User: The target is a tetratricopeptide repeat protein from Bacteroidota: MSNRLDQLRALLADEPRDTFLRYAIALELKRLERTDEALADLEALVRDEPKHIATYYQLATMLTDAGRTKEAIEACEAGALQCIVVGDRKTRAELLGLKESLEEEQA

The starting nanobody is: EVQLVESGGGLVQPGRSLTLSCAASGFSVGDSHVGWYRQAPGKQRELVAAIIDENIIYADSVKGRFTISRDNAKNSIYLQMNSLRPEDTALYYCAAINFLSGAKYWGQGTQVTVSS

Expert: All structures and binding outcomes here are computed predictions, not measurements.

User: Numbering each chain sequentially, binder Gly102 grazes target Gln7 and Leu11. Might Gly102 to Ala be expected to bind more poorly?

Expert: No, it is predicted to bind better, and becomes the best design so far. Binder Ala102 and Phe99 now both rest against target Gln7, so the added methyl probably fills a small gap.

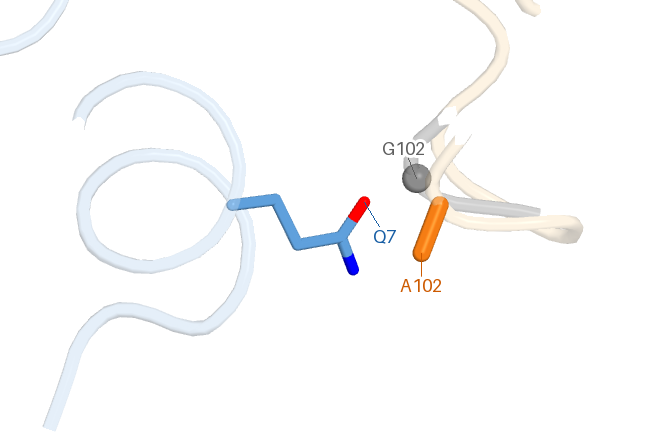
Gly102 to Ala, with the old residue gray, the new one orange and target Gln7 blue. These views use one predicted model apiece and draw its polar contacts as dashes; only those that persist from model to model count as bonds in the text.

User: Binder Ile57 lies against target Tyr23. What does Ile57 to Met do to binding?

Expert: Predicted binding holds steady, so Ile stays. Met keeps that contact, and binder Asn55 gains a hydrogen bond to target Gln58. Either hydrophobic side chain seems adequate here.

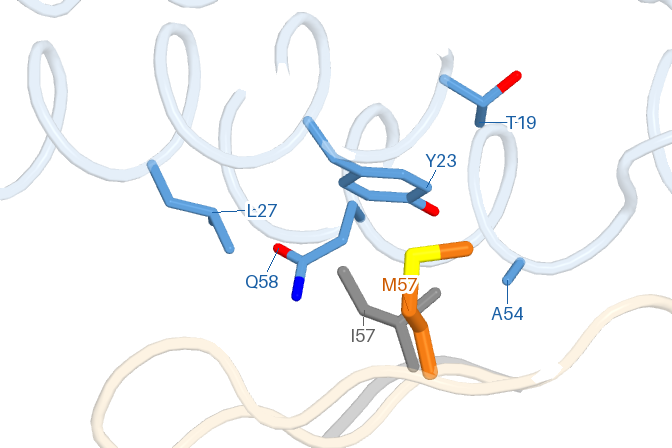
Ile57 to Met, with target Tyr23, Ala54 and Gln58.

User: Binder Phe99 contacts target Arg4, Gln7 and Leu8, and its backbone hydrogen-bonds to Gln7. How should Phe99 to Ser rank against the best design so far?

Expert: Far below it in predicted binding, with no reliable pose. Serine is probably too small and polar to cover this helical patch.

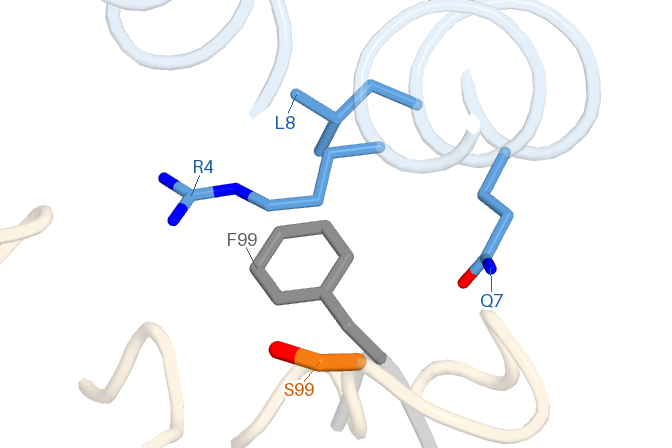
Phe99 to Ser, laid onto the earlier pose, with target Arg4, Gln7 and Leu8.

User: Binder Asn98 only brushes target Gln7. Should I prioritize Asn98 to Ile?

Expert: No, predicted binding falls sharply, and the binder's placement becomes uncertain. So faint a contact does not explain the loss.

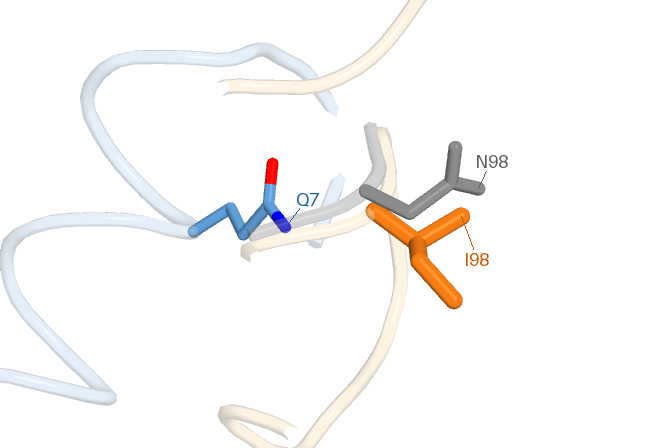
Asn98 to Ile, with target Gln7.

User: Binder His33 hydrogen-bonds to target Arg4 and leans on target Phe20. Which way does His33 to Glu shift affinity?

Expert: Steeply downward, in the prediction, with no dependable pose. A carboxylate might suit the arginine, but burying it beside a hydrophobic ring is probably costly.

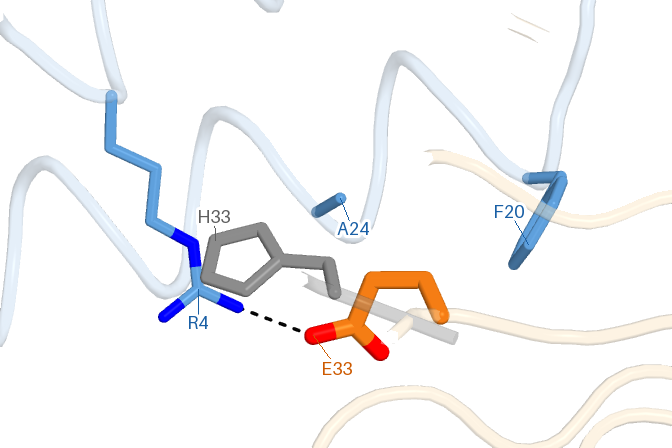
His33 to Glu, with target Arg4, Phe20 and Ala24.

User: Another design pairs His33 to Leu, at that same site, with Ala59 to Leu, where the binder has no stable target contact. Is it a better binder?

Expert: Yes, it is predicted to be, and both replacements carry forward. Leu33 loses the hydrogen bond but still meets target Phe20, while Leu59 grazes target His52. Extra hydrophobic surface may help, though neither replacement can be credited alone.

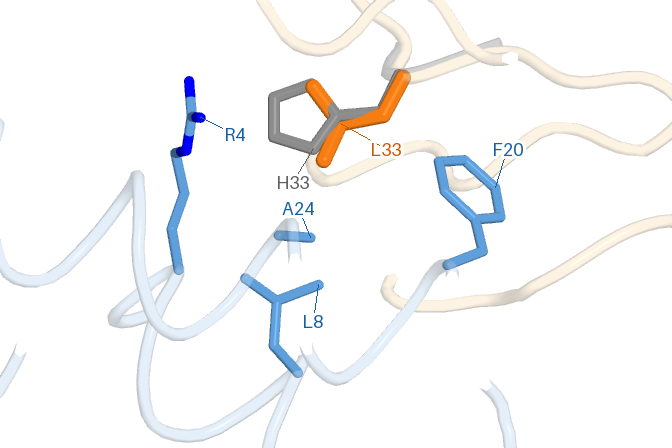
His33 to Leu, with target Arg4, Leu8, Phe20 and Ala24.

User: Binder Lys104 touches target Leu11 and forms salt bridges with target Glu15 and Asp18. Might Lys104 to Arg bind more poorly?

Expert: No, similar binding is expected, so Lys stays. Arg keeps those contacts and adds target Leu21, suggesting that the shared positive charge matters most.

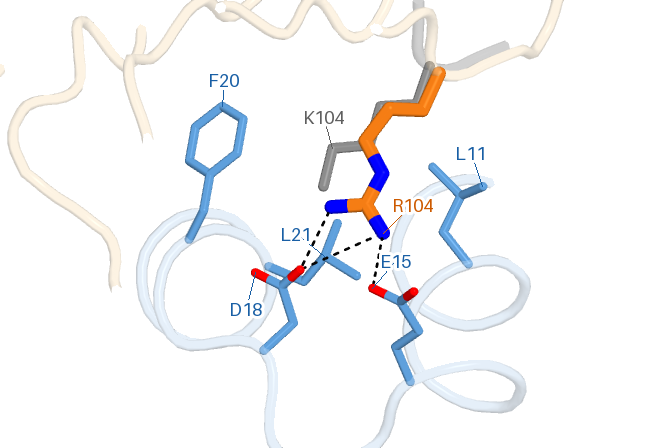
Lys104 to Arg, with target Leu11, Glu15, Asp18 and Leu21.

User: What does Phe99 to Arg do, replacing the binder's ring against target Arg4, Gln7 and Leu8?

Expert: It greatly weakens predicted binding, and no convincing pose emerges. Losing the ring probably hurts, and target Arg4 may repel the new charge.

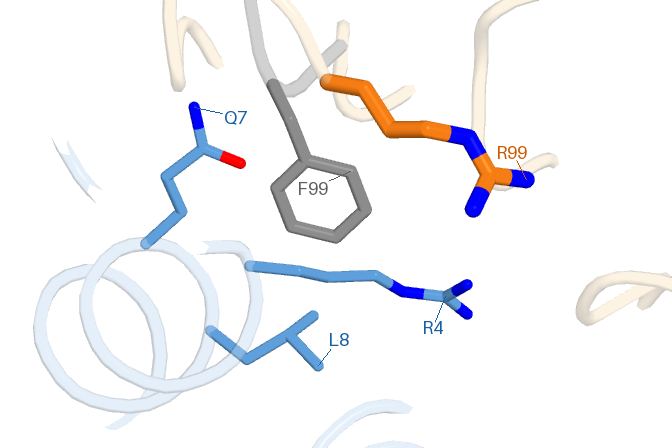
Phe99 to Arg, with target Arg4, Gln7 and Leu8.

User: How should Asn98 to Leu rank, where the binder skims target Gln7?

Expert: Below the best design so far in predicted binding. Leu still skims that residue, while binder Leu47 loses contact with target Thr19. Since Ile also fares badly, Asn may support the shape of the binder's CDR3 loop.

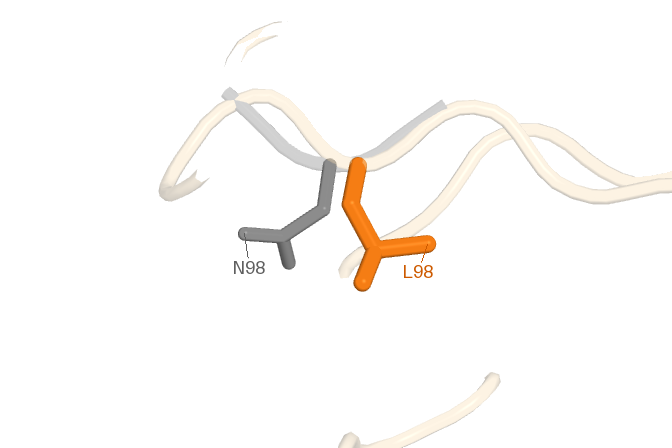
Asn98 to Leu, with no target residue near enough to draw.

User: Binder Tyr58 grazes target Ala54, while binder Phe99 covers target Arg4, Gln7 and Leu8. Should I prioritize Tyr58 to Phe with Phe99 to Ile?

Expert: No, modelled binding falls a long way. Phe58 keeps the light contact. Ile99 retains the backbone hydrogen bond to target Gln7 but stops packing against it. The missing ring is a plausible cause, although the two effects cannot be separated.

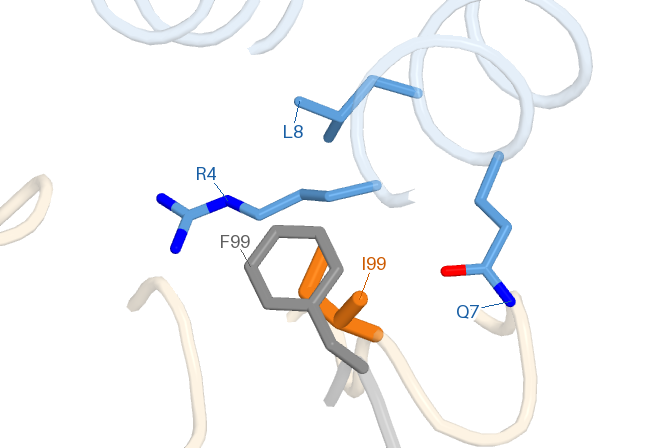
Phe99 to Ile, with target Arg4, Gln7 and Leu8.

User: Binder Glu54 makes no lasting target contact. Predict how Glu54 to Asp shifts affinity.

Expert: Affinity is predicted to be about unchanged, so Glu stays. Asp also has no steady partner and keeps the charge, which may explain this, though binder Asp60 loses its packing against target His52.

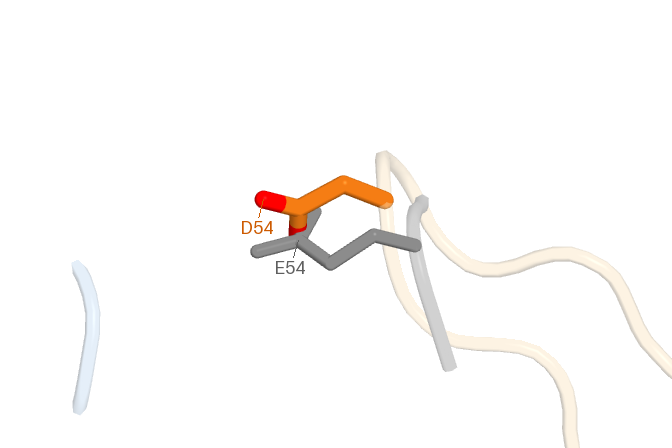
Glu54 to Asp, with no target residue near enough to draw.

User: Binder Leu33 rests on target Phe20, and binder Ile56 has no consistent target contact. Does Leu33 to Trp with Ile56 to Ser make a better binder?

Expert: No, a much poorer one is predicted, without a trustworthy pose. Trp may crowd the site, or Ser may unsettle the binder's CDR2 loop.

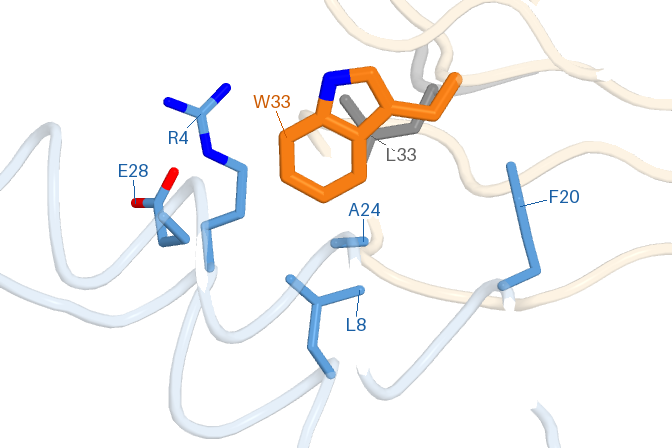
Leu33 to Trp, with target Arg4, Phe20, Ala24 and Glu28.

User: Might Phe99 to Leu, at the binder's contact with target Arg4, Gln7 and Leu8, be expected to bind more poorly?

Expert: Yes, far poorer binding is expected. Leu keeps only target Arg4, losing even the backbone hydrogen bond. Hydrophobicity alone seems unable to stand in for a broad, flat ring.

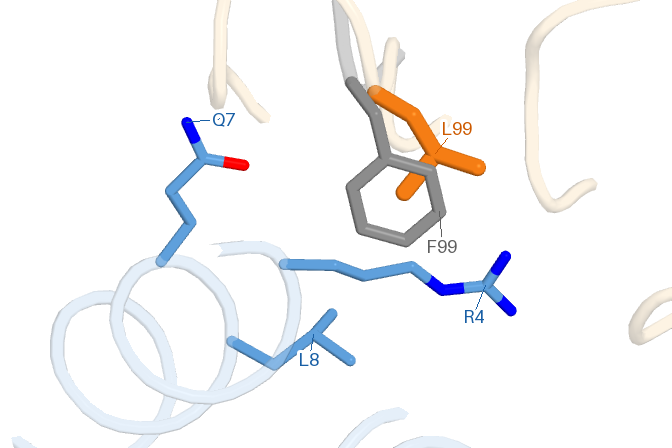
Phe99 to Leu, with target Arg4, Gln7 and Leu8.

User: Binder Ile52 nestles among target Phe20, Tyr23, Ala24 and Leu27. What does Ile52 to Asn do?

Expert: It weakens computed binding severely, leaving the pose uncertain. A polar amide would probably give up water without finding good partners on this hydrophobic helix face.

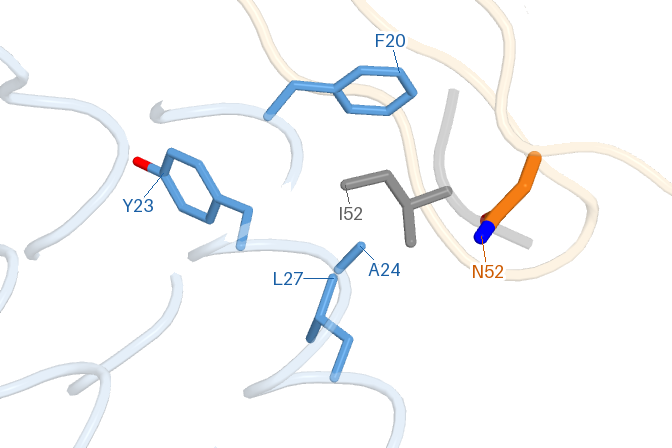
Ile52 to Asn, laid onto the earlier pose, with target Phe20, Tyr23, Ala24 and Leu27.

User: Binder Leu33 meets target Phe20, and binder Tyr58 brushes target Ala54. How should Leu33 to Val with Tyr58 to His rank?

Expert: Far below the best design so far, by prediction, with no reliable placement. Val may be too short to reach the target's ring, but His58 could also be responsible.

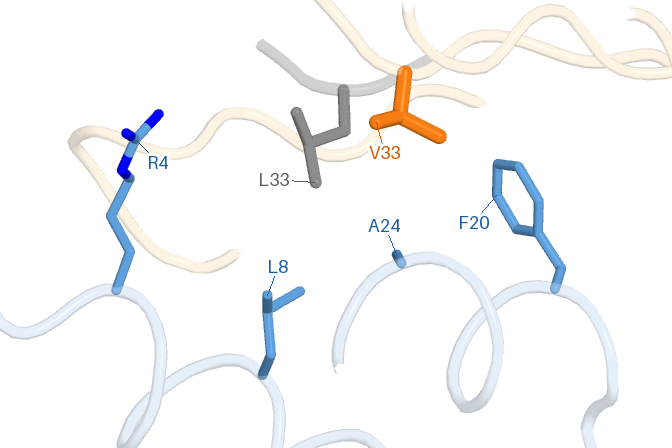
Leu33 to Val, with target Arg4, Leu8, Phe20 and Ala24.

User: Should I prioritize Phe99 to Val, where the binder lies across target Arg4, Gln7 and Leu8?

Expert: No, expected binding drops heavily, and the pose is unresolved. Like Ser, Arg, Ile and Leu, Val lacks the aromatic face this patch appears to favor.

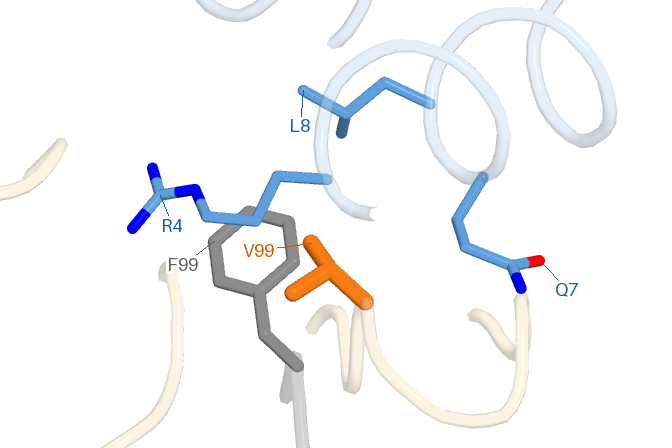
Phe99 to Val, with target Arg4, Gln7 and Leu8.

User: Predict how affinity shifts with Ile52 to Trp, at the binder's contact with target Phe20, Tyr23, Ala24 and Leu27.

Expert: Predicted affinity goes sharply downward, with no credible pose. Trp is probably too bulky; together with the Asn result, this suggests that both size and hydrophobicity matter.

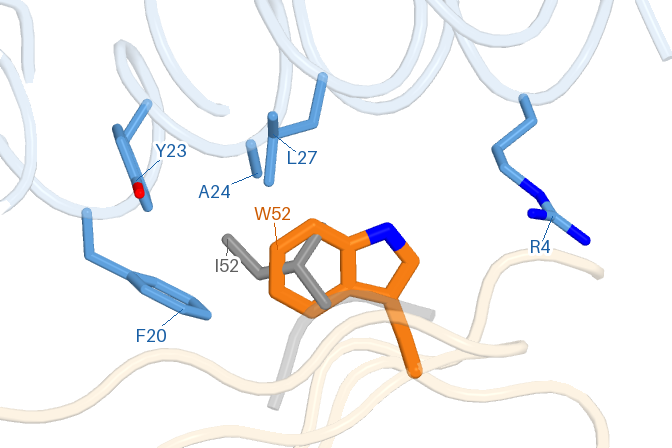
Ile52 to Trp, with target Phe20, Tyr23, Ala24 and Leu27.

User: Binder Ile57 still touches target Tyr23. With Leu33 and Leu59 now in the binder, is Ile57 to Met better than the best design so far?

Expert: Yes, it is predicted to bind better and is kept. Met contacts target Tyr23, His52 and Ala54, and binder Leu59 settles against target His52, although binder Arg45 loses a salt bridge to target Glu15. The same replacement was neutral earlier, so the leucines may let flexible Met use its longer reach.

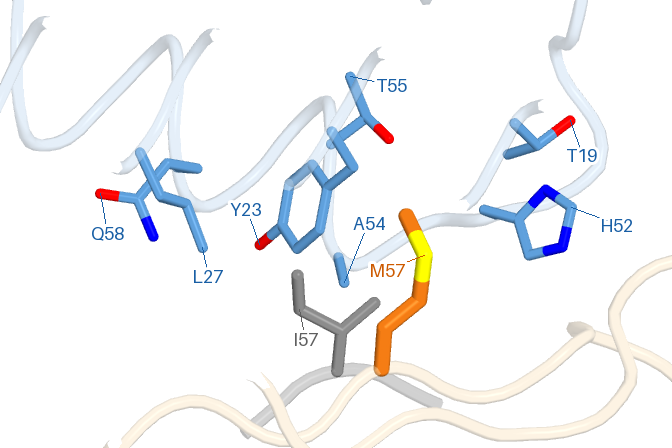
Ile57 to Met, with target Tyr23, His52 and Ala54.

User: Which design is best overall?

Expert: The one combining Gly102 to Ala, His33 to Leu, Ala59 to Leu and Ile57 to Met. It is predicted to bind far better than the start, with moderate confidence in its interface.

Its sequence is: EVQLVESGGGLVQPGRSLTLSCAASGFSVGDSLVGWYRQAPGKQRELVAAIIDENIMYLDSVKGRFTISRDNAKNSIYLQMNSLRPEDTALYYCAAINFLSAAKYWGQGTQVTVSS

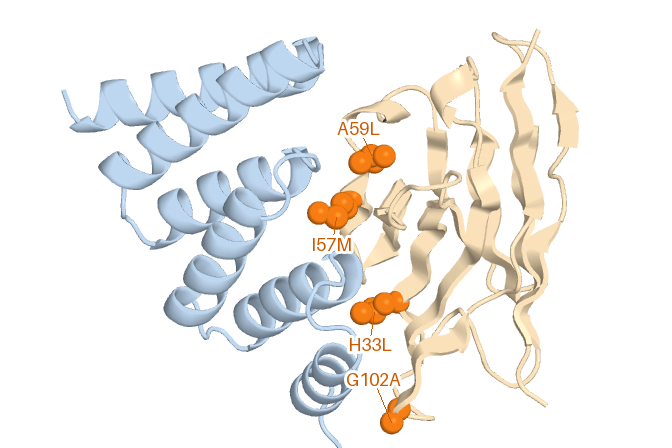
The final complex, with the target pale blue, the binder pale orange and the replaced side chains as orange spheres.

User: What does this target want from a binder?

Expert: The predictions favor medium-sized hydrophobic side chains around target Phe20 and Tyr23, as in binder Leu33, Ile52 and Met57, with binder Leu59 against target His52. In the binder's CDR3, they favor aromatic Phe99 across target Arg4, Gln7 and Leu8, along with Asn98, a small Ala102, and a positive charge at 104 facing target Glu15 and Asp18.

On the binder, they disfavor losing the ring at 99, polar or oversized residues at 52, branched hydrophobic residues at 98 and a negative charge at 33. Trp and Val at 33 also look risky, though each appears only alongside another replacement.